The target is NsrR, a transcriptional repressor from Gammaproteobacteria, and the sequence used here may cover only one domain of it.

Target sequence: MKLTTYTDFGLRALMYLASMPYGQRTSVGEIATHYDISRNHMVKVVAQLVGLGYIHAVRGKGGGIELGKPAAEINIGQVIRALESNLSGIDCNSPGCKLIKICKLQAALKVGMEAFLTAMEDFTLADLVSNRGEIIAILGIPAE

The binder is a 63-residue miniprotein, starting from this sequence: SPMSDKEFIEFLEELFEEAAEEVDFSDEDRKKFEDIAEKGNAKELFNYFMKLLDNNDDFDDDD

This is the structural model for those sequences.
């Protein structure tokens, strides 16, 4: 299973924040620079994660971003569901899907995605940063 | 979201200005962003901001 670029960047942002010293904040620009990701891509996904409550932002001069809840309370499967859902996950509106009117194929793809998401619900962000290499390989996210 | 709508709008305004350091948003785009923020509709502002960023992302790989 390959995550969308948007979801990949969202998980990277959360991992960066979870890896920071307790109580420290950072900026979207610092995260984008760290991963060599365009600032616009990082701004987009961070704004969504703040709206979902996974990231907390402190406004104004001297502000920054930090995790919105403890890493052990952030469920990876739920994060993936939220970010993929907001990007038109699996629906048949793509050009390739217009040629597929078979309910059985669409149902099979949906079952597979659901099994993947259910498996990811066994992991928290804390697990991800403590077992980074193994979990990252399963998700297809480049190792750092 | 733990943030109030007002707090979220103010956060989006800060992000817009940060993005503007690297992206030349048109005067029209900036004015529309500001008009939506003034209305106080956090969902509308968020959706517009995402659309605005998507328009500037399309330079990455579609050439």

The site centres on a target helix running from Arg39 to Gly51, with polar residues such as Asn40, His41 and Lys44 among nonpolar ones such as Val43, Ala47 and Val50. Nearby lie the target's Thr5, Tyr6, Phe9, Val28, Ala57 and Arg59. All structures and binding effects here come from calculation, not experiment. Each mutant carries substitutions in the binder and is compared with the template, the best design so far.

What does M3R/E14Y/D54L/D60E do to the starting design? The mutant is predicted to bind worse. In the template, Met3 touches the target's Val50, Glu14 lies along its Arg59, and Asp54 forms a salt bridge with its Lys44, while Asp60 has no steady partner. The mutant cannot be placed reliably, so no single substitution can be blamed.

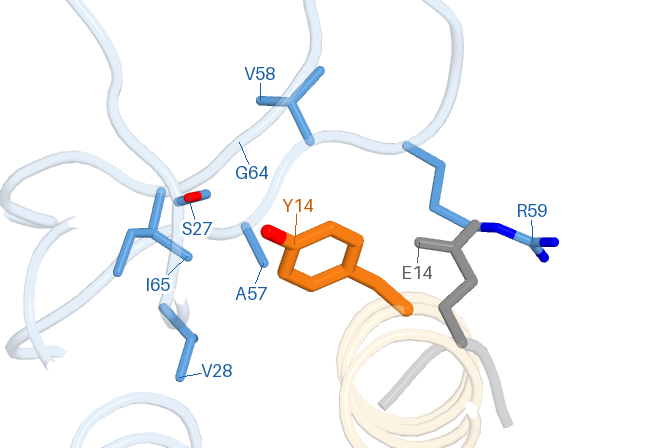
E14Y near the target's Ala57, Val58 and Arg59, with the old side chain gray, the new one orange and target residues blue, as in every close-up. Dashes in these pictures mark polar contacts in a single prediction; the description keeps to bonds found in a majority of the models.

What about F46H, in the binder's third helix? Predicted binding is better, and this becomes the template. Phe46 rests against the target's Ala47 and Gln48, whereas histidine hydrogen-bonds to the backbone of Ala47. The binder's Phe49 and Met50 also settle onto that alanine. A smaller, polar ring may let the helices fit more closely, though some contacts elsewhere are lost.

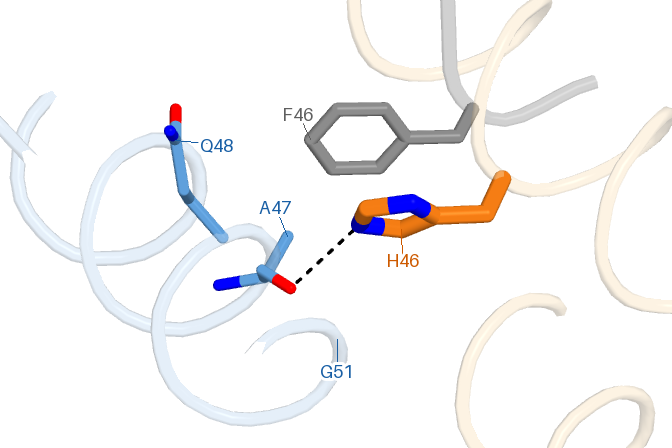
F46H beside the target's Ala47, Gln48 and Gly51.

How does F59Q, in the binder's tail, fare? It is predicted to bind worse. The template's Phe59 nestles among the target's Thr5, Tyr6, Phe9 and His41, but glutamine finds no lasting contact. This largely aromatic patch probably needs a nonpolar ring to hold the tail down.

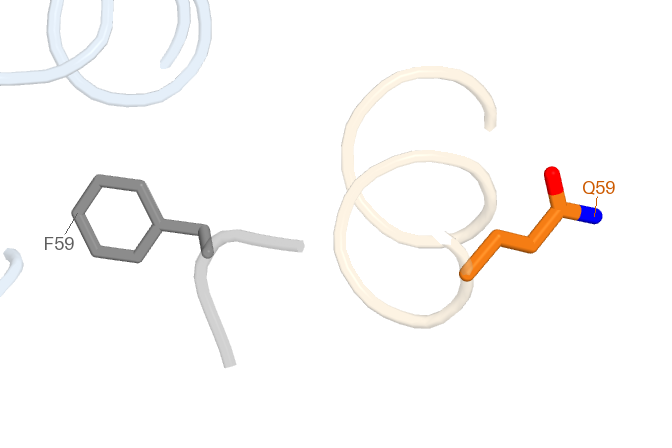
F59Q, with the earlier binder overlaid on the new pose and no target residue near enough to draw.

What happens with E18A/F49Y? This mutant is expected to bind far worse, and it has no dependable pose. Alanine removes Glu18's salt bridge to the target's Arg39 and its reach to Val43. Tyrosine adds a hydroxyl where Phe49 meets the target's nonpolar Val43 and Ala47. Either could be costly.

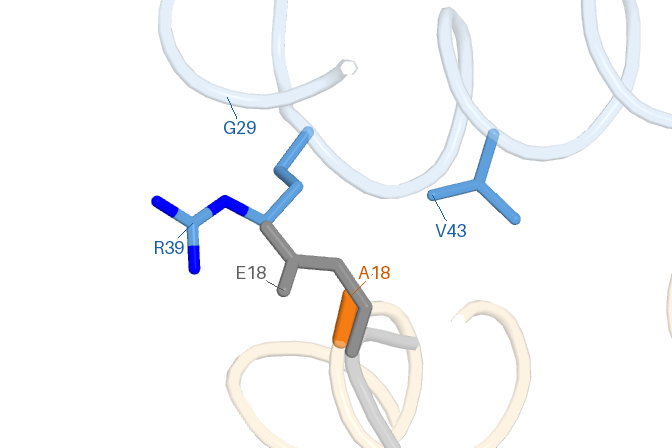
E18A with the target's Gly29, Arg39 and Val43.

And E18M, in the first helix? The prediction is far better binding, making this the new template. Methionine gives up the salt bridge but keeps touching the target's Arg39 and Val43, and it reaches Val28. The binder's Phe11 also gains the target's Val46. A flexible, nonpolar chain seems to suit the valines and the arginine's hydrocarbon stem better than a charge does.

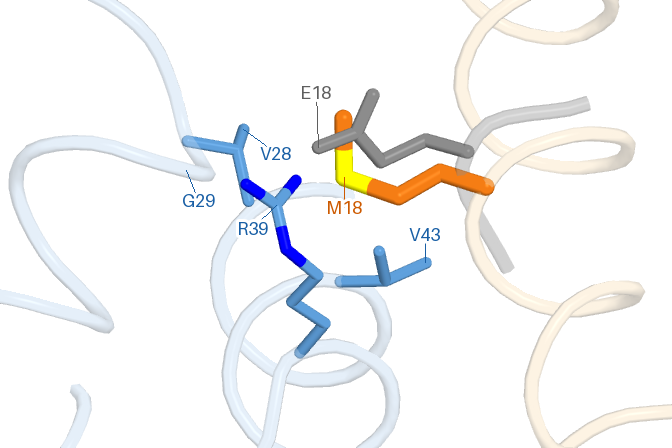
E18M among the target's Val28, Arg39 and Val43.

What does M18Q do at the same position? It is predicted to bind far worse. Glutamine hydrogen-bonds to the target's Arg39 but loses methionine's contacts with Val28 and Val43. Since the two side chains are similar in length, polarity is the likely problem.

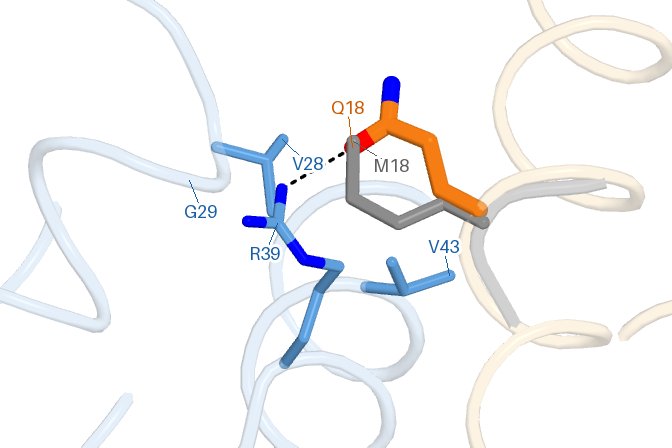
M18Q among the target's Val28, Arg39 and Val43.

Where does E14G/E21F/E22Y/D63E lead? To far worse predicted binding, with no trustworthy placement. In the template, Glu14 pairs with the target's Arg59, Glu21 grazes its Arg39, Glu22 hydrogen-bonds to its Asn40 backbone, and Asp63 brushes its Lys2. Removing acids near arginines may hurt, as may glycine in a helix, but the effects cannot be separated.

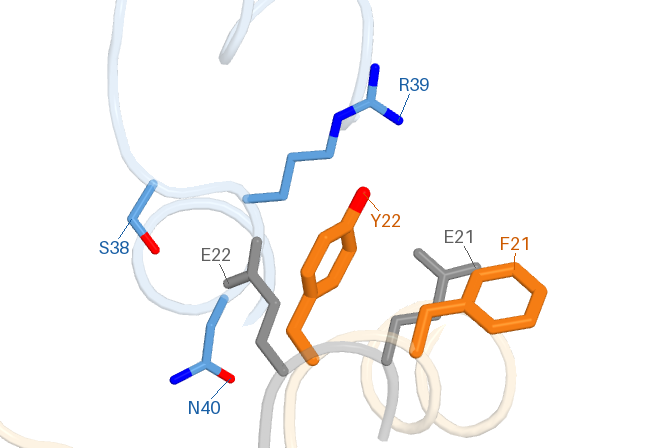
E22Y and E21F near the target's Ser38, Arg39 and Asn40.

What of E22N/H46V/M50L/D58S? Binding is again predicted to be far worse. The template's Glu22, His46 and Asp58 hydrogen-bond to the target's Asn40, Ala47 and His41, respectively, and its Met50 covers Ala47 and Gln48. Valine's side chain cannot supply histidine's bond, but without a reliable pose the cause stays open.

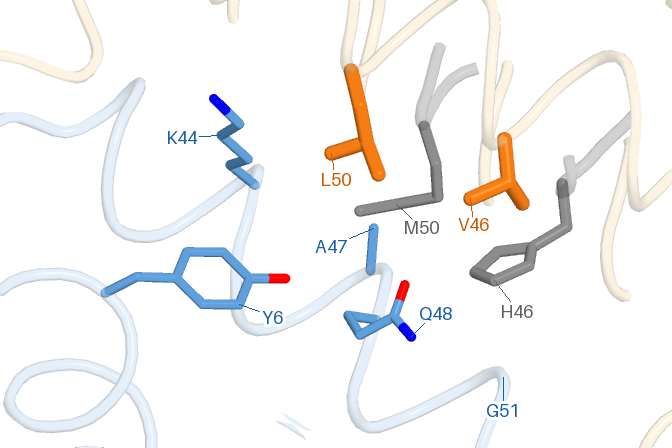
M50L and H46V by the target's Lys44, Ala47 and Gln48.

How does E22M do on its own? It is expected to bind far worse. Methionine still touches the target's Asn40, but Glu22's backbone hydrogen bond and its contact with Arg39 disappear. The swap that helps at binder position 18 thus hurts a helical turn later, presumably because these surroundings are more polar.

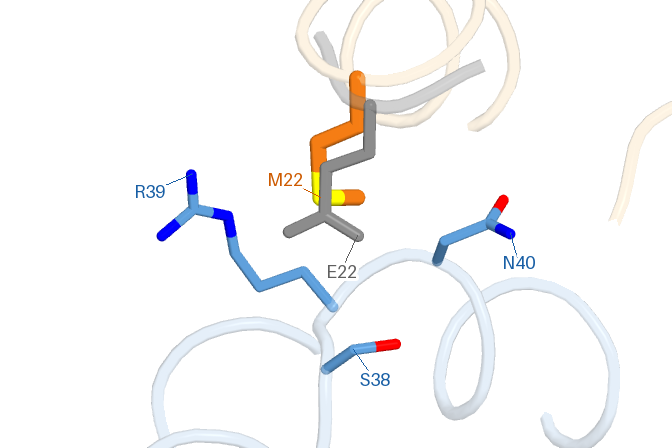
E22M next to the target's Ser38, Arg39 and Asn40.

What follows from D57L/D60G in the tail? The pair is predicted to bind better and is carried forward as the template. Leucine trades Asp57's salt bridge with the target's Lys44 for broader contact across Asn40, His41 and Lys44. Gly60 loses Asp60's backbone hydrogen bond to the target's Thr5. The binder's Ala19 and Asp58 gain backbone bonds to the target, while its Glu22 slips away. Leucine's coverage is a plausible cause, though glycine's flexibility may contribute.

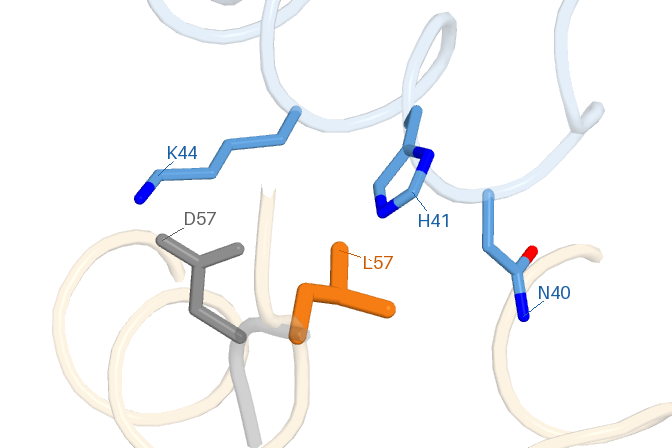
D57L against the target's Asn40, His41 and Lys44.

What does M3W/L15F/L57E/F59Q bring? Far worse binding is predicted, and no pose is convincing. Bulky rings replace Met3, beside the target's His56 and Ala57, and Leu15, against its Val43 and Ala47. Meanwhile the tail's Leu57 and Phe59 both turn polar. F59Q is unfavorable alone in an earlier template, so it probably shares the blame.

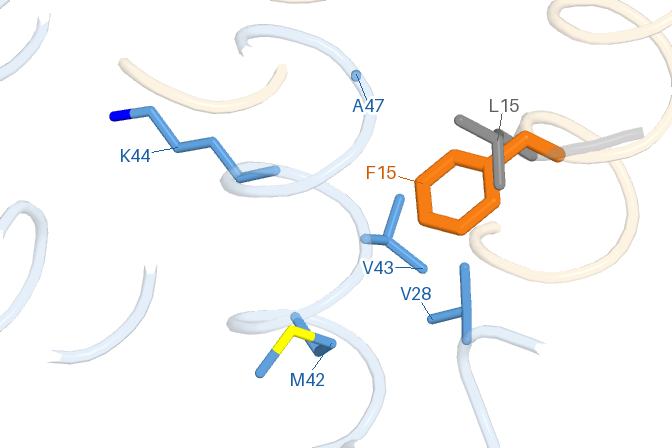
L15F near the target's Val43 and Ala47, with the mutant overlaid on the earlier design's pose.

What if the substitution is just L15E? The mutant is predicted to bind far worse. Glutamate forms a salt bridge with the target's Arg39 and still touches Val43, but it loses leucine's contact with Ala47. The binder's Phe11 also leaves the target's Val46 and Ile65. A charge in this nonpolar core likely costs more than the salt bridge returns.

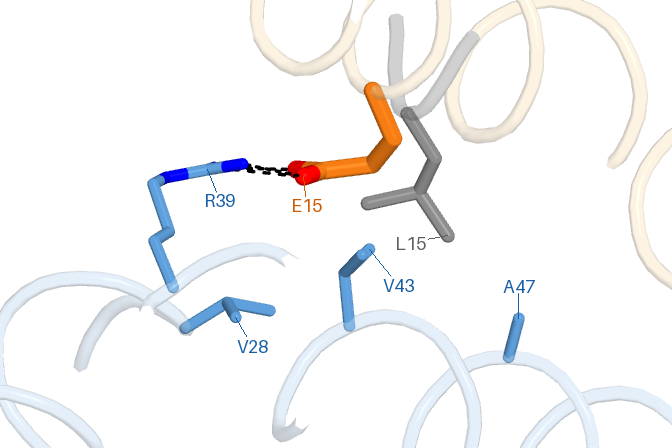
L15E with the target's Val28, Arg39, Val43 and Ala47.

How about A19V? Predicted binding is about the same, so the template stays. Ala19 makes a backbone hydrogen bond to the target's Asn40, while valine leans on Asn40 and Val43. The binder's Met18 loses the target's Val28 and Val43, so gains and losses may cancel.

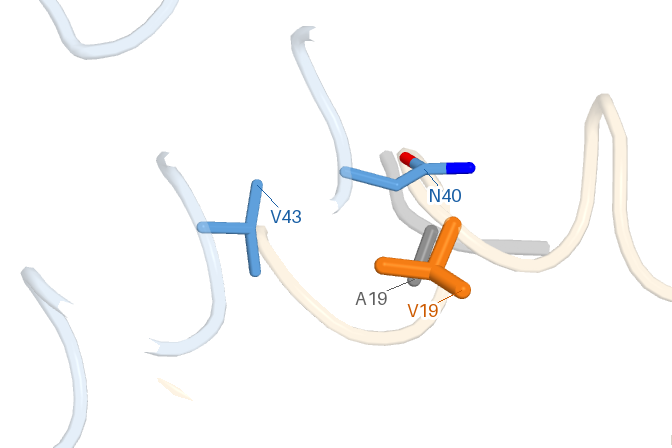
A19V beside the target's Asn40 and Val43.

What comes of S1D/M18E? It is expected to bind far worse. Asp1 makes a backbone hydrogen bond to the target's His56, which Ser1 only skims. Glu18 recovers its salt bridge with the target's Arg39 but loses Val28. Given the earlier E18M result, the return to glutamate is the likelier cause.

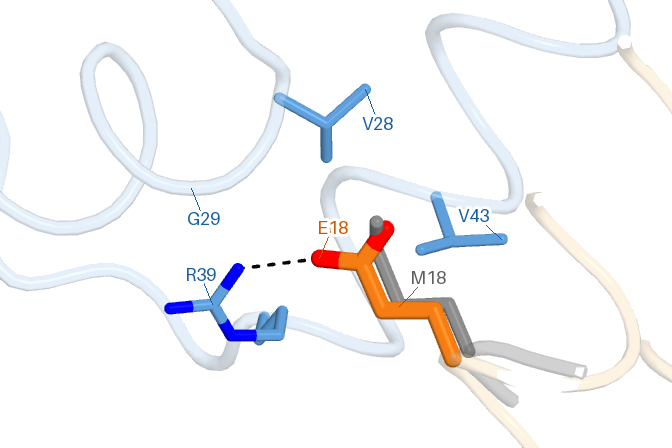
M18E near the target's Val28, Arg39 and Val43.

And what of E14K/M18F? This pair, too, is predicted to bind far worse. Neither Glu14 nor Lys14 has a steady contact here. Phe18 keeps methionine's partners and adds the target's Gly29 and a backbone bond to Arg39, so its own contacts do not explain the drop. The rigid ring may displace neighbors, as the binder's Phe11 loses the target's Val46, or lysine may be repelled by the target's Arg59.

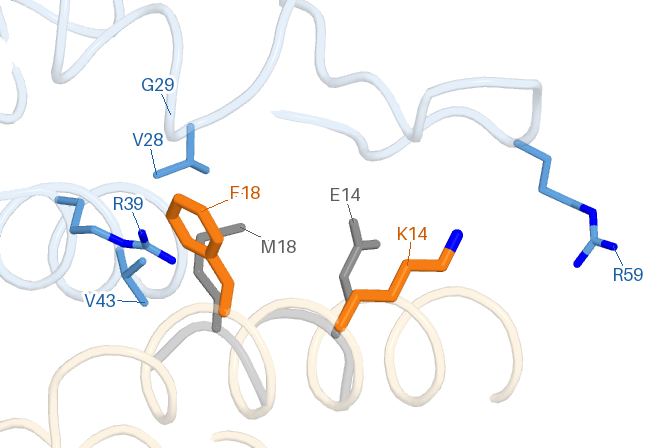
E14K and M18F with the target's Val28, Gly29, Arg39, Val43 and Arg59.

What does the tail make of L57Q/F59H? Predicted binding is far worse. Gln57 keeps leucine's partners and adds a hydrogen bond to the target's Asn40 backbone. His59, however, loses Phe59's whole seat, which now includes the target's Lys44 and Val45. This echoes F59Q and suggests that a polar ring is a poor stand-in, although Gln57 may also matter.

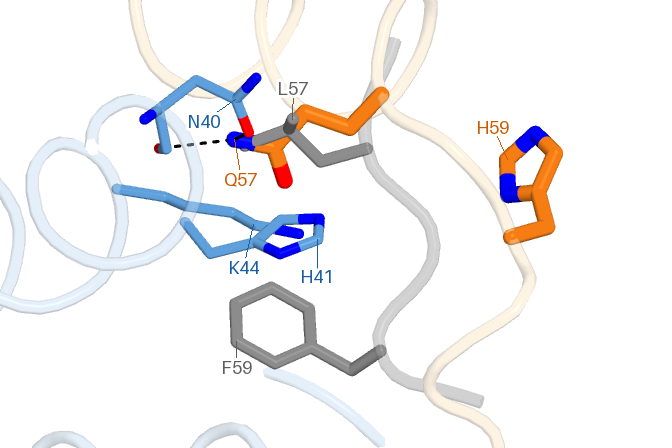
F59H and L57Q near the target's Asn40, His41 and Lys44, with the earlier binder overlaid on the new pose.

How does A19V/E22D/V23I/D62N turn out? It is predicted to bind better and becomes the template. Val19 again meets the target's Asn40 and Val43, and Met18 again loses Val28 and Val43. Where Glu22 only grazes the target's Asn40, the shorter Asp22 hydrogen-bonds to it and forms a salt bridge with Arg39. Position 23 remains marginal and position 62 unengaged, while Glu14 regains the target's Arg59. Since A19V alone is neutral, Asp22 is a plausible contributor, but it is not isolated.

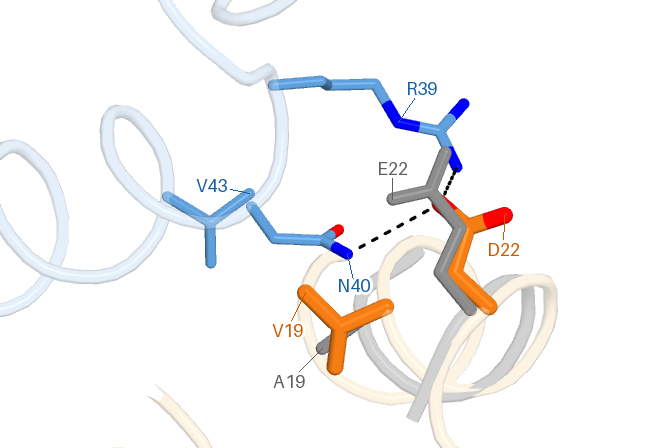
A19V and E22D with the target's Arg39, Asn40 and Val43.

That mutant is the best overall. It carries F46H, E18M, D57L/D60G and A19V/E22D/V23I/D62N, has a confidently modelled interface, and is predicted to bind far better than the starting design.

Final sequence: SPMSDKEFIEFLEELFEMVAEDIDFSDEDRKKFEDIAEKGNAKELHNYFMKLLDNNLDFGDND

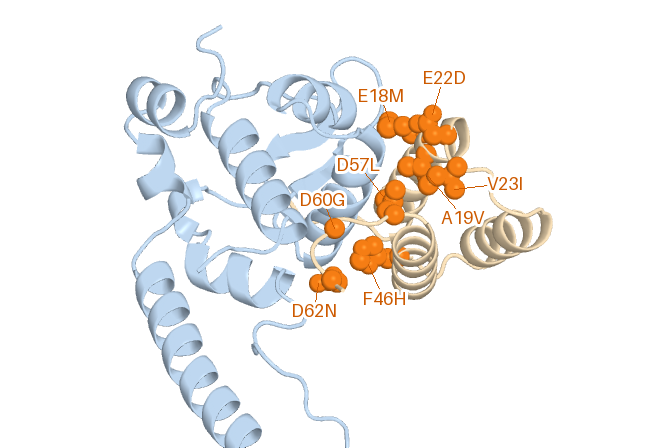
The final complex, with the target pale blue, the binder pale orange and side chains that differ from the start as orange spheres.

So what does this target want? The predictions favor a nonpolar core, with the binder's Phe8, Phe11, Leu15 and Phe49 covering the target's Val43, Val46, Ala47 and Val50. They favor flexible methionine at binder position 18 and histidine at 46, bonded to the target's Ala47 backbone. In the tail, they favor Phe59 in the patch around the target's Tyr6 and Phe9, probably helped by Leu57.

Acids suit the modelled rim, where the binder's Glu10 and Glu14 meet the target's Arg59, Glu21 and Asp22 meet its Arg39, and Asp54 meets its Lys44. The predictions discourage polar side chains at binder positions 15, 18 and 59, even when they gain a hydrogen bond or salt bridge, and methionine in place of the acid at 22.